# Side-chain requirements of an antibody Fv modelled against ribosomal protein uL29

The starting design was an antibody Fv that sat across a largely acidic helical surface, and the adjoining loops, of large ribosomal subunit protein uL29 from Methanosarcina barkeri. All structures and binding effects described here were predicted by computation, and none was measured.

Target sequence: MAILRSREIRDMSLEERADELENLNSELVRERALTSAGGAPENPGRIGEIRRTIARIKTIQHELNEI

Starting design: VH: EVQLVESGGGLVQPGGSLRLSCAASGYTIGTKSLNWVRQAPGKGLEWMGWINGMIDNIIYADSVKGRFTFSLDTSKSTAYLQMNSLRAEDTAVYYCARYDPRKNTAYWGQGTLVTVSS VL: DIQMTQSPSSLSASVGDRVTITCKASQNIREHVAWYQQKPGKAPKALIYSIDNLMSGVPYRFSGSGSGTDFTLTISSLQPEDFATYYCQQTQIPPLTFGQGTKVEIK

The two are predicted to dock like this:
């Protein structure tokens, strides 16, 4: 259940990769805050999938000389 | 209303330095990417790079890498372009520009001329 | 680096003509092309992003089409204010290169 696959990330524009990274970083902060307050994530394993997707984006950004 | 205004252009000798400013109003600078684009007299547009304060990312085109530095000062709502080791081929009008997909608009400053001549 | 090759480099046209400008990318850039208009002494003005997404305030006589590597800007009925230089730009992978420009002149 991947949020974004590597091909989808490569097919984005430069701006879209940066925007998606920012959106996922923000979502991660929100999910961690919810968990710390004793709430349940909306989808179990969501934090893990966000982190894997962030790592995927950064890997591709490195390959494309964006970071 | 979003506006971008470049300033700081002028005449400088080869090997010299100059700092350009891009003053932003109507949004918080650094919350979106900001592109630097230049145009030599009578020539086409050249993308020089971008600064994205949301993800702390800067990209330089090869033609300026190592000589030019982008930075942001959010307290002054201003982006800076520090140019060092200037060459005659850096003579151009310099623009800052931003695309806002949510508003389906793009913003360009009016440009500032840099002339590098002995 | 991705090269963007515009054609023609210049053209002459009359008010009311249909004008077509093409841009070819050296590799597949999906939909990530933008088009700009620039008048002498002025900053560029964005017309289109993502092949055919017309920017706010841009007249409907401007349209875009294409896919992958081949892209077209069309002005359906040229107006006096449309005499300018037009640029394409790829927006997918840095450096975000521009085409060389197409100057549209009055006949």
């Amino acid at each position: 259940m991947a949020i974004l696959r590597s091909r989808e990330i490569r097919d984005m524009s430069l701006e879209e990769r940066a925007d998606e990274l920012e959106n996922l970083n923000s979502e991660l902060v929100r999910e961690r805050a919810l968990t710390s307050a004793g709430g349940a994530p909306e989808n179990p394993g969501r934090i893990g999938e966000i982190r894997r997707t962030i790592a995927r984006i950064k890997t591709i950004q490195h390959e494309l000389n964006e970071i | 209303e979003v506006q971008l205004v470049e300033s700081g252009g002028g005449l400088v000798q080869p090997g010299g330095s100059l700092r350009l400013s891009c003053a932003a109003s109507g949004y918080t600078i650094g919350t979106k990417s900001l592109n630097w684009v230049r145009q030599a007299p009578g020539k086409g547009l050249e993308w020089m790079g971008w600064i994205n304060g949301m993800i702390d990312n800067i990209i330089y085109a090869d033609s300026v890498k190592g000589r030019f530095t982008f930075s942001l000062d959010t307290s002054k709502s201003t982006a800076y372009l520090q140019m060092n080791s200037l060459r005659a081929e850096d003579t151009a009008v310099y623009y800052c520009a931003r695309y806002d997909p949510r508003k389906n608009t793009a913003y360009w400053g009016q440009g500032t001329l840099v002339t590098v001549s002995s | 680096d991705i090269q963007m090759t515009q054609s023609p480099s210049s053209l002459s046209a009359s008010v009311g003509d249909r004008v077509t400008i093409t841009c070819k990318a050296s590799q597949n850039i999906r939909e990530h092309v933008a088009w700009y208009q620039q008048k002498p002494g002025k900053a560029p003005k964005a017309l289109i992003y993502s092949i055919d997404n017309l920017m706010s305030g841009v007249p409907y006589r401007f349209s875009g089409s294409g896919s992958g590597t081949d892209f077209t800007l069309t002005i359906s009925s040229l107006q006096p204010e449309d005499f300018a230089t037009y640029y394409c730009q790829q927006t997918q992978i840095p450096p975000l290169t521009f085409g060389q420009g197409t100057k549209v002149e009055i006949k």

Residues are numbered sequentially along each chain, without an antibody numbering scheme. Binder residues are labelled VH or VL, and unlabelled residues belong to the target.

At the centre of the site, target Leu14 was surrounded by VH Trp50, VH Ile59, VL Pro94 and VL Leu96, while its backbone was hydrogen-bonded to that of CDR-L3. On one side, CDR-H2 followed the helix to Glu22 and also reached Glu66 near the target's C-terminus, and VH Ser33 bonded to Glu15. On the other, CDR-L1 met the stretch from Asp11 to Ser13. A script chose the edits, and each candidate was compared with the parent sequence, meaning the best design up to that point.

## 1. VH Trp50→Ile and VH Ile58→Lys

With VH Trp50→Ile and VH Ile58→Lys, predicted affinity fell sharply. The CDR-H2 tryptophan had rested against target Leu14, Glu15 and Ala18, whereas VH Ile58 had made no lasting contact. The candidate could not be placed reliably on the target. Isoleucine covers much less surface than an indole ring, so lost packing was the likelier cause, although the edits were not tested separately.

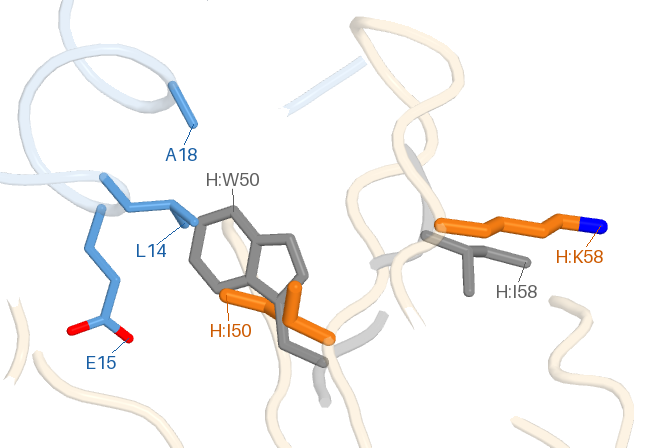
VH Trp50→Ile and VH Ile58→Lys, with old side chains in gray, new ones in orange, and target Leu14, Glu15 and Ala18 in blue. Dashes in these pictures mark polar contacts in a single prediction; only those that persist from model to model count as bonds in the text.

## 2. VH Ile55→Tyr, VL Arg30→Gly and VL Pro94→Leu

Combining VH Ile55→Tyr, VL Arg30→Gly and VL Pro94→Leu sent computed binding far down. In the parent sequence, VH Ile55 lay along target Ala18, Leu21 and Glu22, VL Arg30 formed a salt bridge with Asp11, and VL Pro94 met Leu14 and Glu66. No dependable complex emerged for the candidate. Glycine cannot supply the charge pair, and either larger side chain may have crowded its site.

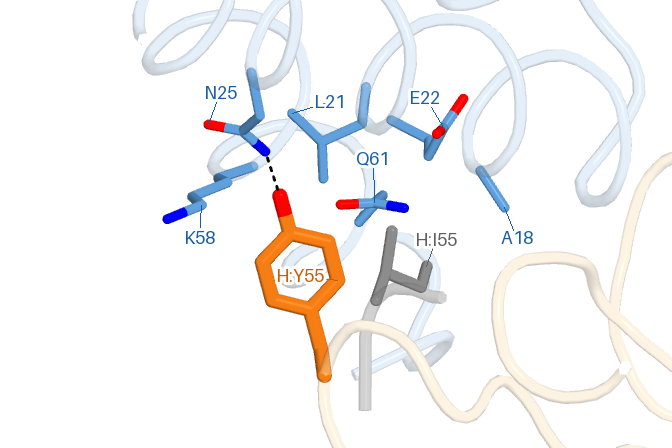
VH Ile55→Tyr beside target Ala18, Leu21, Glu22, Asn25, Lys58 and Gln61.

## 3. VH Ile55→His, VH Asn57→His and VH Ile58→Trp

After the CDR-H2 edits VH Ile55→His, VH Asn57→His and VH Ile58→Trp, the modelled interface deteriorated severely. This loop had provided aliphatic packing on the helix and a hydrogen bond from VH Asn57 to the backbone of target Glu66. So many rings in a short segment may have distorted it, but the candidate's position was too uncertain to show this.

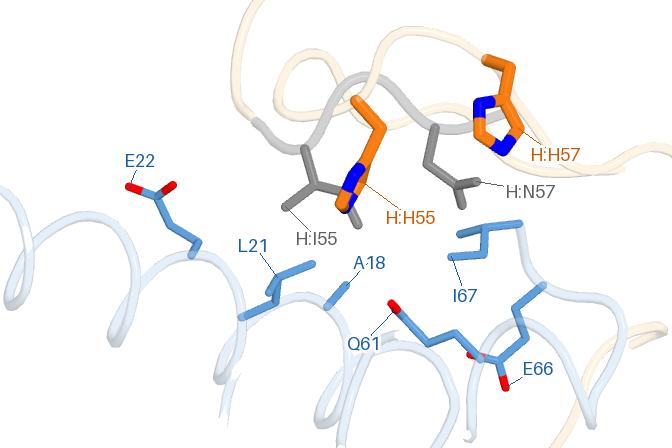
VH Ile55→His and VH Asn57→His, superimposed on the parent's pose near target Ala18, Leu21, Glu22, Glu66 and Ile67.

## 4. VH Ser33→Thr, VL Arg30→Asn and VL Pro94→Asn

The edits VH Ser33→Thr, VL Arg30→Asn and VL Pro94→Asn produced a large fall in predicted affinity. No trustworthy arrangement was found, leaving only the old contacts to interpret. Threonine kept a hydroxyl like the one that had bonded to target Glu15 but added a methyl branch. The asparagines removed the positive charge facing Asp11 and put a polar amide where proline had met Leu14. Any of these could have contributed.

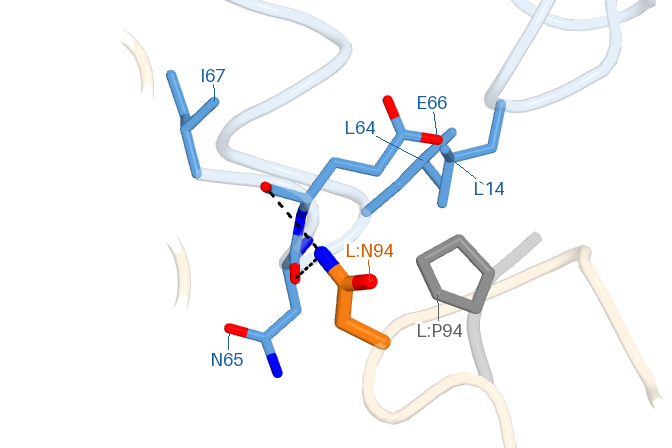
VL Pro94→Asn with target Leu14 and the segment from Leu64 to Ile67.

## 5. VL Thr91→Leu and VL Gln92→His

When CDR-L3 received VL Thr91→Leu and VL Gln92→His, predicted affinity rose. Both positions kept their main-chain hydrogen bonds with target Leu14, and the backbone of VL His92 still bonded to Arg17. The glutamine had reached the backbone of Arg10, whereas the histidine bonded to that of Met12 and lay against Asp11. Nearby, VL His32 exchanged its bonds to the Asp11 and Ser13 backbones for one to Glu16.

An imidazole offers both a flat packing face and hydrogen bonding, which plausibly suited this turn between helices, although the leucine may share the credit. Both edits were carried forward in the new parent sequence.

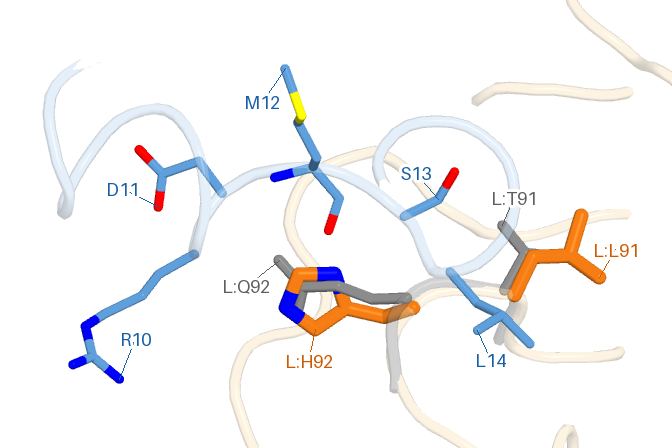
VL Thr91→Leu and VL Gln92→His alongside the target segment from Arg10 to Leu14.

## 6. VL Arg30→Phe, VL Ile93→Thr and VL Leu96→Gly

For the candidate bearing VL Arg30→Phe, VL Ile93→Thr and VL Leu96→Gly, computed binding went down steeply. Phenylalanine still touched target Asp11 but could not form the salt bridge, and threonine maintained the contact with Leu64. Glycine gave up the packing that VL Leu96 had provided against Leu14. The lost charge pair and hydrophobic cover probably outweighed a regained bond from VL His32 to the Asp11 backbone.

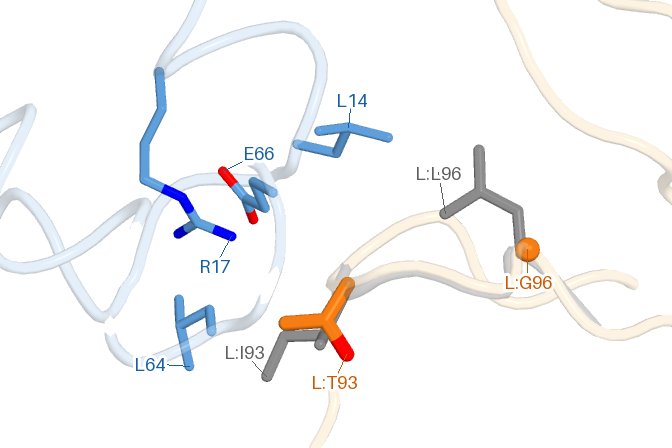
VL Ile93→Thr and VL Leu96→Gly near target Leu14, Arg17, Leu64 and Glu66.

## 7. VH Ser33→Tyr and VL Arg30→Glu

Pairing VH Ser33→Tyr with VL Arg30→Glu made the modelled interface deteriorate greatly. The Fv had no well-defined position, but the old contacts suggested possible causes. A bulky phenol replaced the small serine that had bonded to target Glu15, and charge reversal would be expected to turn the attraction to Asp11 into repulsion.

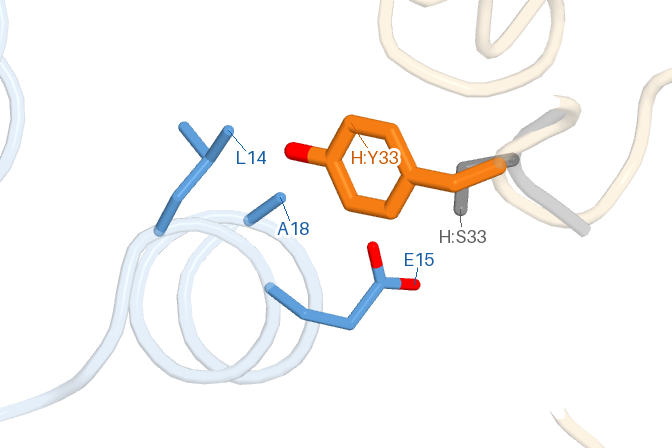
VH Ser33→Tyr, overlaid on the parent's pose with target Leu14, Glu15 and Ala18.

## 8. VH Ser33→Lys and VL His92→Ala

VH Ser33→Lys and VL His92→Ala were introduced together, and predicted affinity fell far below that of the parent sequence. Lysine might seem a natural partner for target Glu15, but it may have been too long for a site that serine already spanned. Alanine lacked the ring that had engaged Asp11 and the Met12 backbone. Without a reliable model of the complex, both explanations remained tentative.

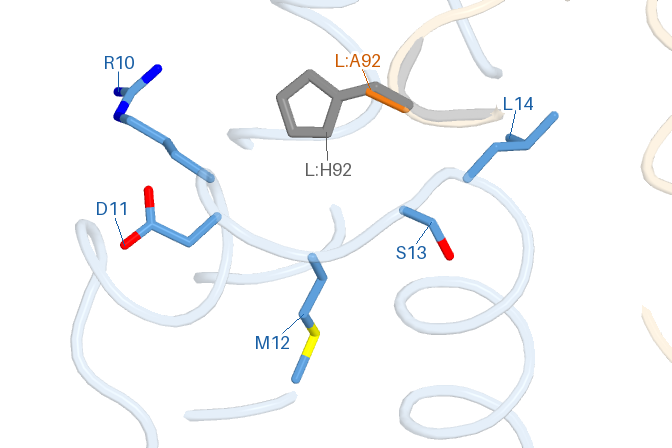
VL His92→Ala, placed on the parent's pose beside target Arg10 to Leu14.

## 9. VH Met54→Tyr, VL Arg30→Tyr and VL Leu96→Asn

Under VH Met54→Tyr, VL Arg30→Tyr and VL Leu96→Asn, computed binding went down by a wide margin. VH Tyr54 kept the methionine's contact with target Glu22 and added a hydrogen bond to its backbone. Glu22 also gained a salt bridge with VH Lys32 while losing contact with VH Ile55. VL Tyr30 stayed against Asp11, with a hydrogen bond replacing the salt bridge, and VL Asn96 only grazed Leu14. The new polar contacts apparently could not repay the losses in packing and in charge pairing at Asp11.

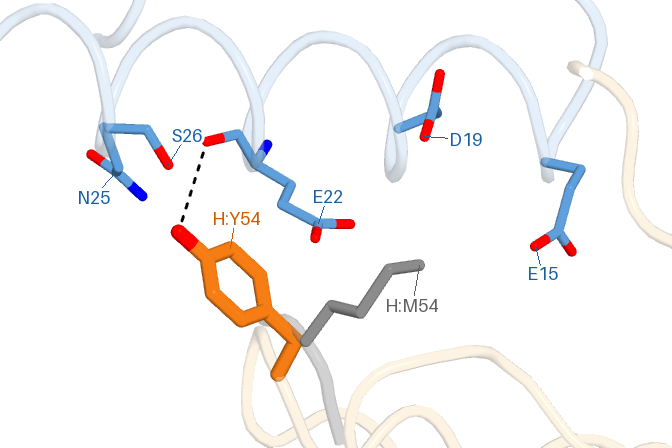
VH Met54→Tyr with target Glu15, Asp19, Glu22, Asn25 and Ser26.

## 10. VH Arg102→Phe, VL His92→Tyr and VL Leu96→Phe

The aromatic edits VH Arg102→Phe, VL His92→Tyr and VL Leu96→Phe caused the modelled interface to deteriorate badly. In the parent sequence, VH Arg102 of CDR-H3 formed a salt bridge with target Asp19, which phenylalanine could not reproduce. The larger CDR-L3 side chains may also have overfilled the space around Met12 and Leu14, although the candidate's placement was unresolved.

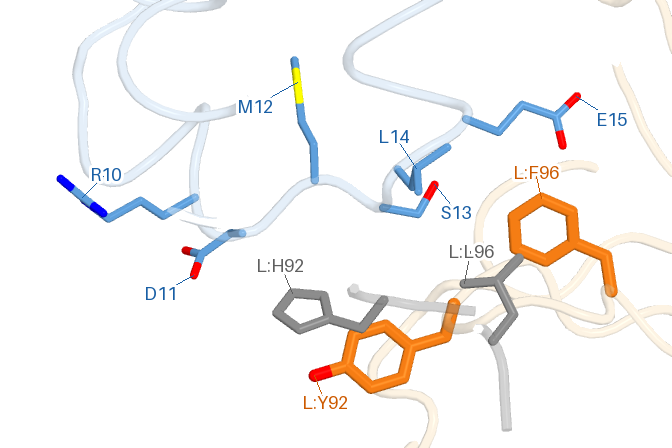
VL His92→Tyr and VL Leu96→Phe along target Arg10 to Glu15.

## 11. VH Ile55→Val, VL His92→Leu and VL Ile93→Tyr

With VH Ile55→Val, VL His92→Leu and VL Ile93→Tyr in place, predicted affinity fell heavily. Valine touched target Glu22 but no longer Ala18 or Leu21. VL Leu92 preserved the main-chain bonds and the Asp11 contact but lost the bond to Met12. VL Tyr93 remained on Leu64, added packing on Arg17 and bonded to the Arg10 backbone.

In CDR-L1, VL His32 left Glu16 for its original backbone partners, and VL Arg30 came close to the similarly charged target Arg7. That repulsion and the lost histidine bond were plausible costs, though neither was isolated.

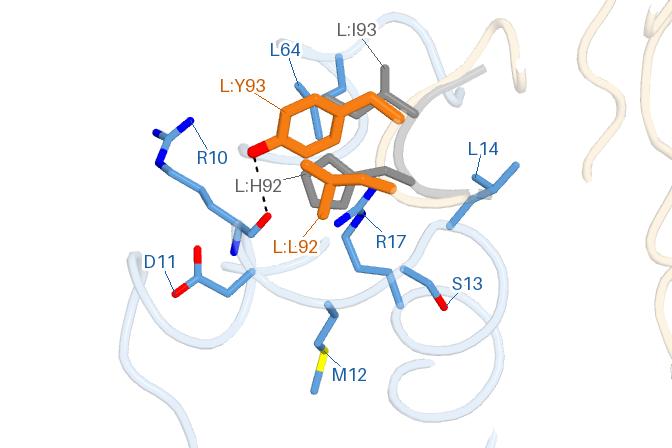
VL His92→Leu and VL Ile93→Tyr with target Arg10 to Leu14, Arg17 and Leu64.

## 12. VL His92→Met and VL Pro94→Tyr

Introducing VL His92→Met and VL Pro94→Tyr drove computed binding down sharply. The prediction did not settle on a credible complex. Methionine could not replace the histidine's hydrogen bond to the target Met12 backbone, and tyrosine was perhaps too large for the proline's place by Leu14 and Glu66.

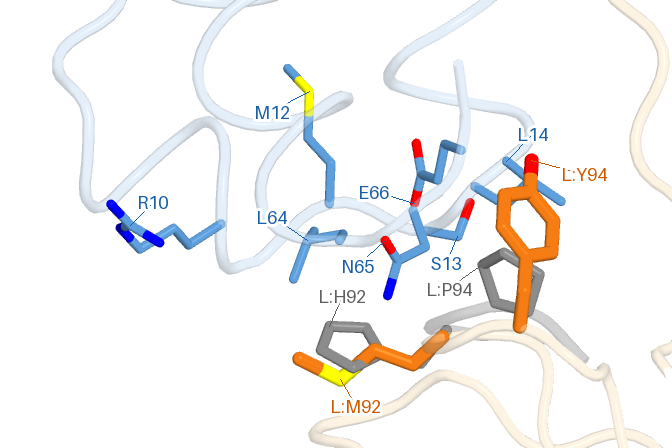
VL His92→Met and VL Pro94→Tyr, superimposed on the parent's pose near target Met12, Leu14, Leu64 and Glu66.

## 13. VL Ile93→Leu and VL Leu96→Asn

Following VL Ile93→Leu and VL Leu96→Asn, the modelled interface deteriorated. VL Leu93 met target Leu64 just as isoleucine had, whereas VL Asn96 again made only marginal contact with Leu14. Because the first edit was conservative and kept its contact, the result pointed towards a need for hydrophobic packing at VL position 96, without proving it.

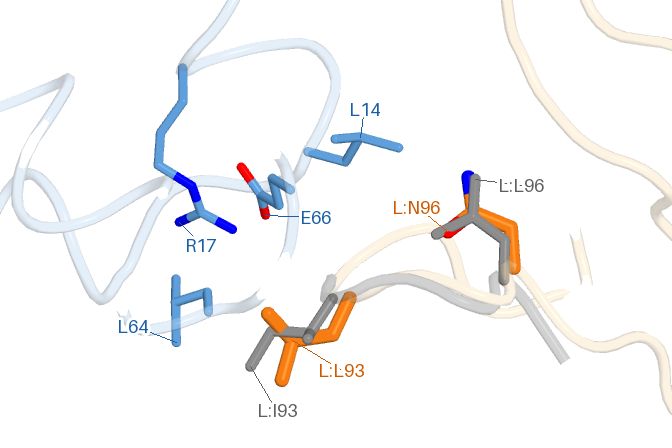
VL Ile93→Leu and VL Leu96→Asn beside target Leu14, Arg17, Leu64 and Glu66.

## 14. VH Thr31→Leu, VH Arg102→Lys and VL Pro94→Ala

The combination of VH Thr31→Leu, VH Arg102→Lys and VL Pro94→Ala left predicted affinity essentially unchanged. VH position 31 had no persistent contact before or after. Lysine did not maintain the salt bridge to target Asp19, and alanine lost Glu66 and scarcely reached Leu14. The contacts did not explain why these losses cost so little. The parent sequence was retained.

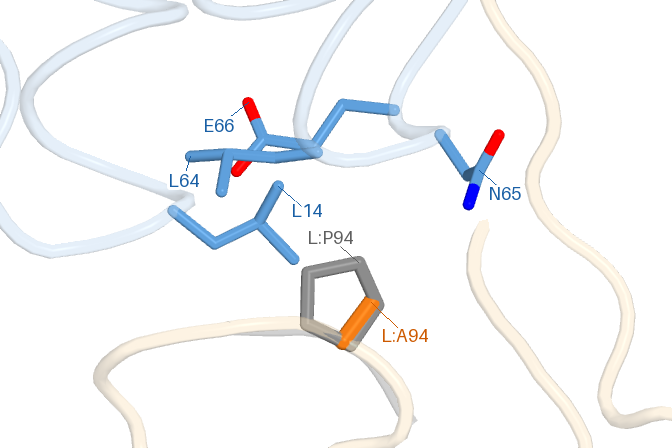
VL Pro94→Ala with target Leu14, Leu64, Asn65 and Glu66.

## 15. VH Ile55→Val, VH Asn57→Ile and VH Tyr99→Ser

On introduction of VH Ile55→Val, VH Asn57→Ile and VH Tyr99→Ser, computed binding went up. Valine released target Ala18 but stayed against Leu21 and Glu22. VH Ile57 traded the asparagine's bond to the Glu66 backbone for packing on Ile67. VH Ser99 lightly brushed Glu15, where tyrosine had made no stable contact, and VH Trp50 gained a hydrogen bond to that glutamate.

The new hydrophobic pairing may have helped, and the smaller serine may have given Glu15 room to approach the indole, but no edit could be credited alone. All three entered the parent sequence.

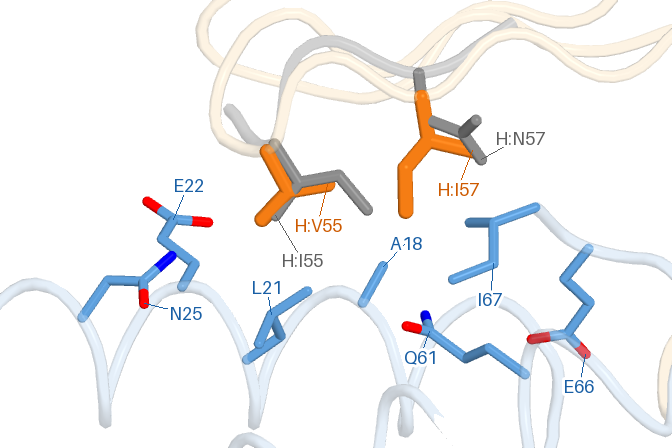
VH Ile55→Val and VH Asn57→Ile near target Ala18, Leu21, Glu22, Glu66 and Ile67.

## 16. VH Ser33→Gln and VH Asn52→Asp

VH Ser33→Gln together with VH Asn52→Asp brought a steep fall in predicted affinity. The serine had bonded to target Glu15, and the asparagine had lain just within reach of Glu15 and Ala18. The candidate could not be positioned with confidence. Glutamine may have been too long, and aspartate would have put a negative charge near the glutamate.

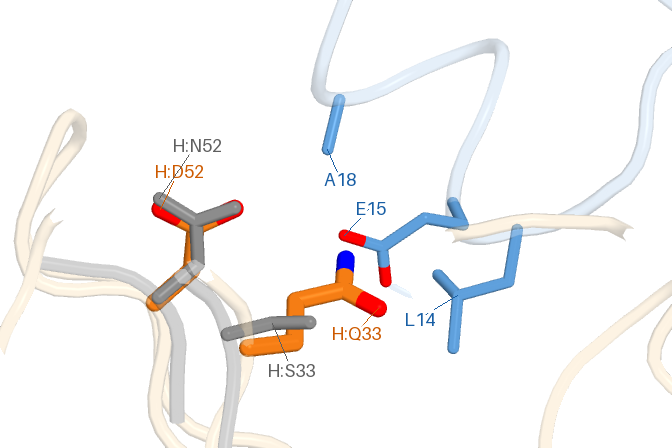
VH Ser33→Gln and VH Asn52→Asp, overlaid on the parent's pose with target Leu14, Glu15 and Ala18.

## The resulting design and the target's preferences

Candidate 15 was the best design overall, with a confidently modelled interface and higher predicted affinity than the start. It carried VL Thr91→Leu, VL Gln92→His, VH Ile55→Val, VH Asn57→Ile and VH Tyr99→Ser.

Final design: VH: EVQLVESGGGLVQPGGSLRLSCAASGYTIGTKSLNWVRQAPGKGLEWMGWINGMVDIIIYADSVKGRFTFSLDTSKSTAYLQMNSLRAEDTAVYYCARSDPRKNTAYWGQGTLVTVSS VL: DIQMTQSPSSLSASVGDRVTITCKASQNIREHVAWYQQKPGKAPKALIYSIDNLMSGVPYRFSGSGSGTDFTLTISSLQPEDFATYYCQQLHIPPLTFGQGTKVEIK

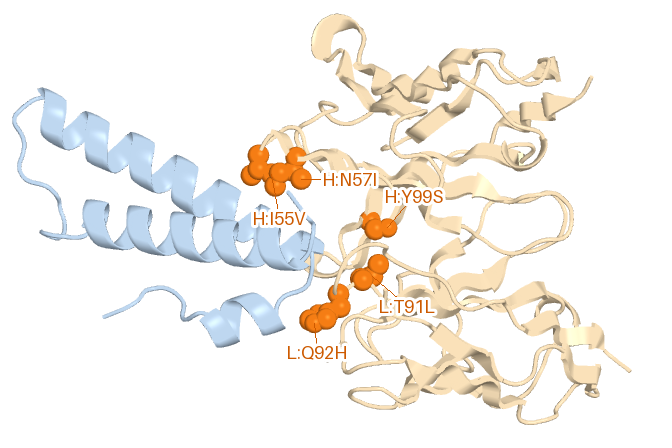
The whole final complex, with the target in pale blue, the binder in pale orange and side chains that differ from the start as orange spheres.

Every candidate combined edits, so preferences at individual positions remained inferences. The predictions favored a hydrophobic enclosure for target Leu14, built from a broad aromatic at VH Trp50, aliphatic side chains at VH Ile59 and VL Leu96, and a compact residue at VL position 94, where proline or alanine served. Around this core they favored the CDR-L3 backbone bonds to Leu14 and Arg17, a hydrogen-bonding ring at VL His92 alongside VL Leu91, and the small hydroxyl side chain of VH Ser33 facing Glu15. At the edge, aliphatic VH Val55 and VH Ile57, accompanied by VH Ser99, suited target Leu21 and Ile67. Every candidate replacing VL Arg30 beside Asp11 fared much worse, although the final model kept only its packing and not the salt bridge.

The predictions disfavored candidates that enlarged VH Ser33 or VL Pro94, put rings at VH position 55, replaced VH Trp50, VL His92 or VL Leu96, or added acidic side chains near target Asp11 or Glu15. Extra hydrogen bonds at the rim did not rescue computed binding in a candidate that had also loosened the packing around Leu14.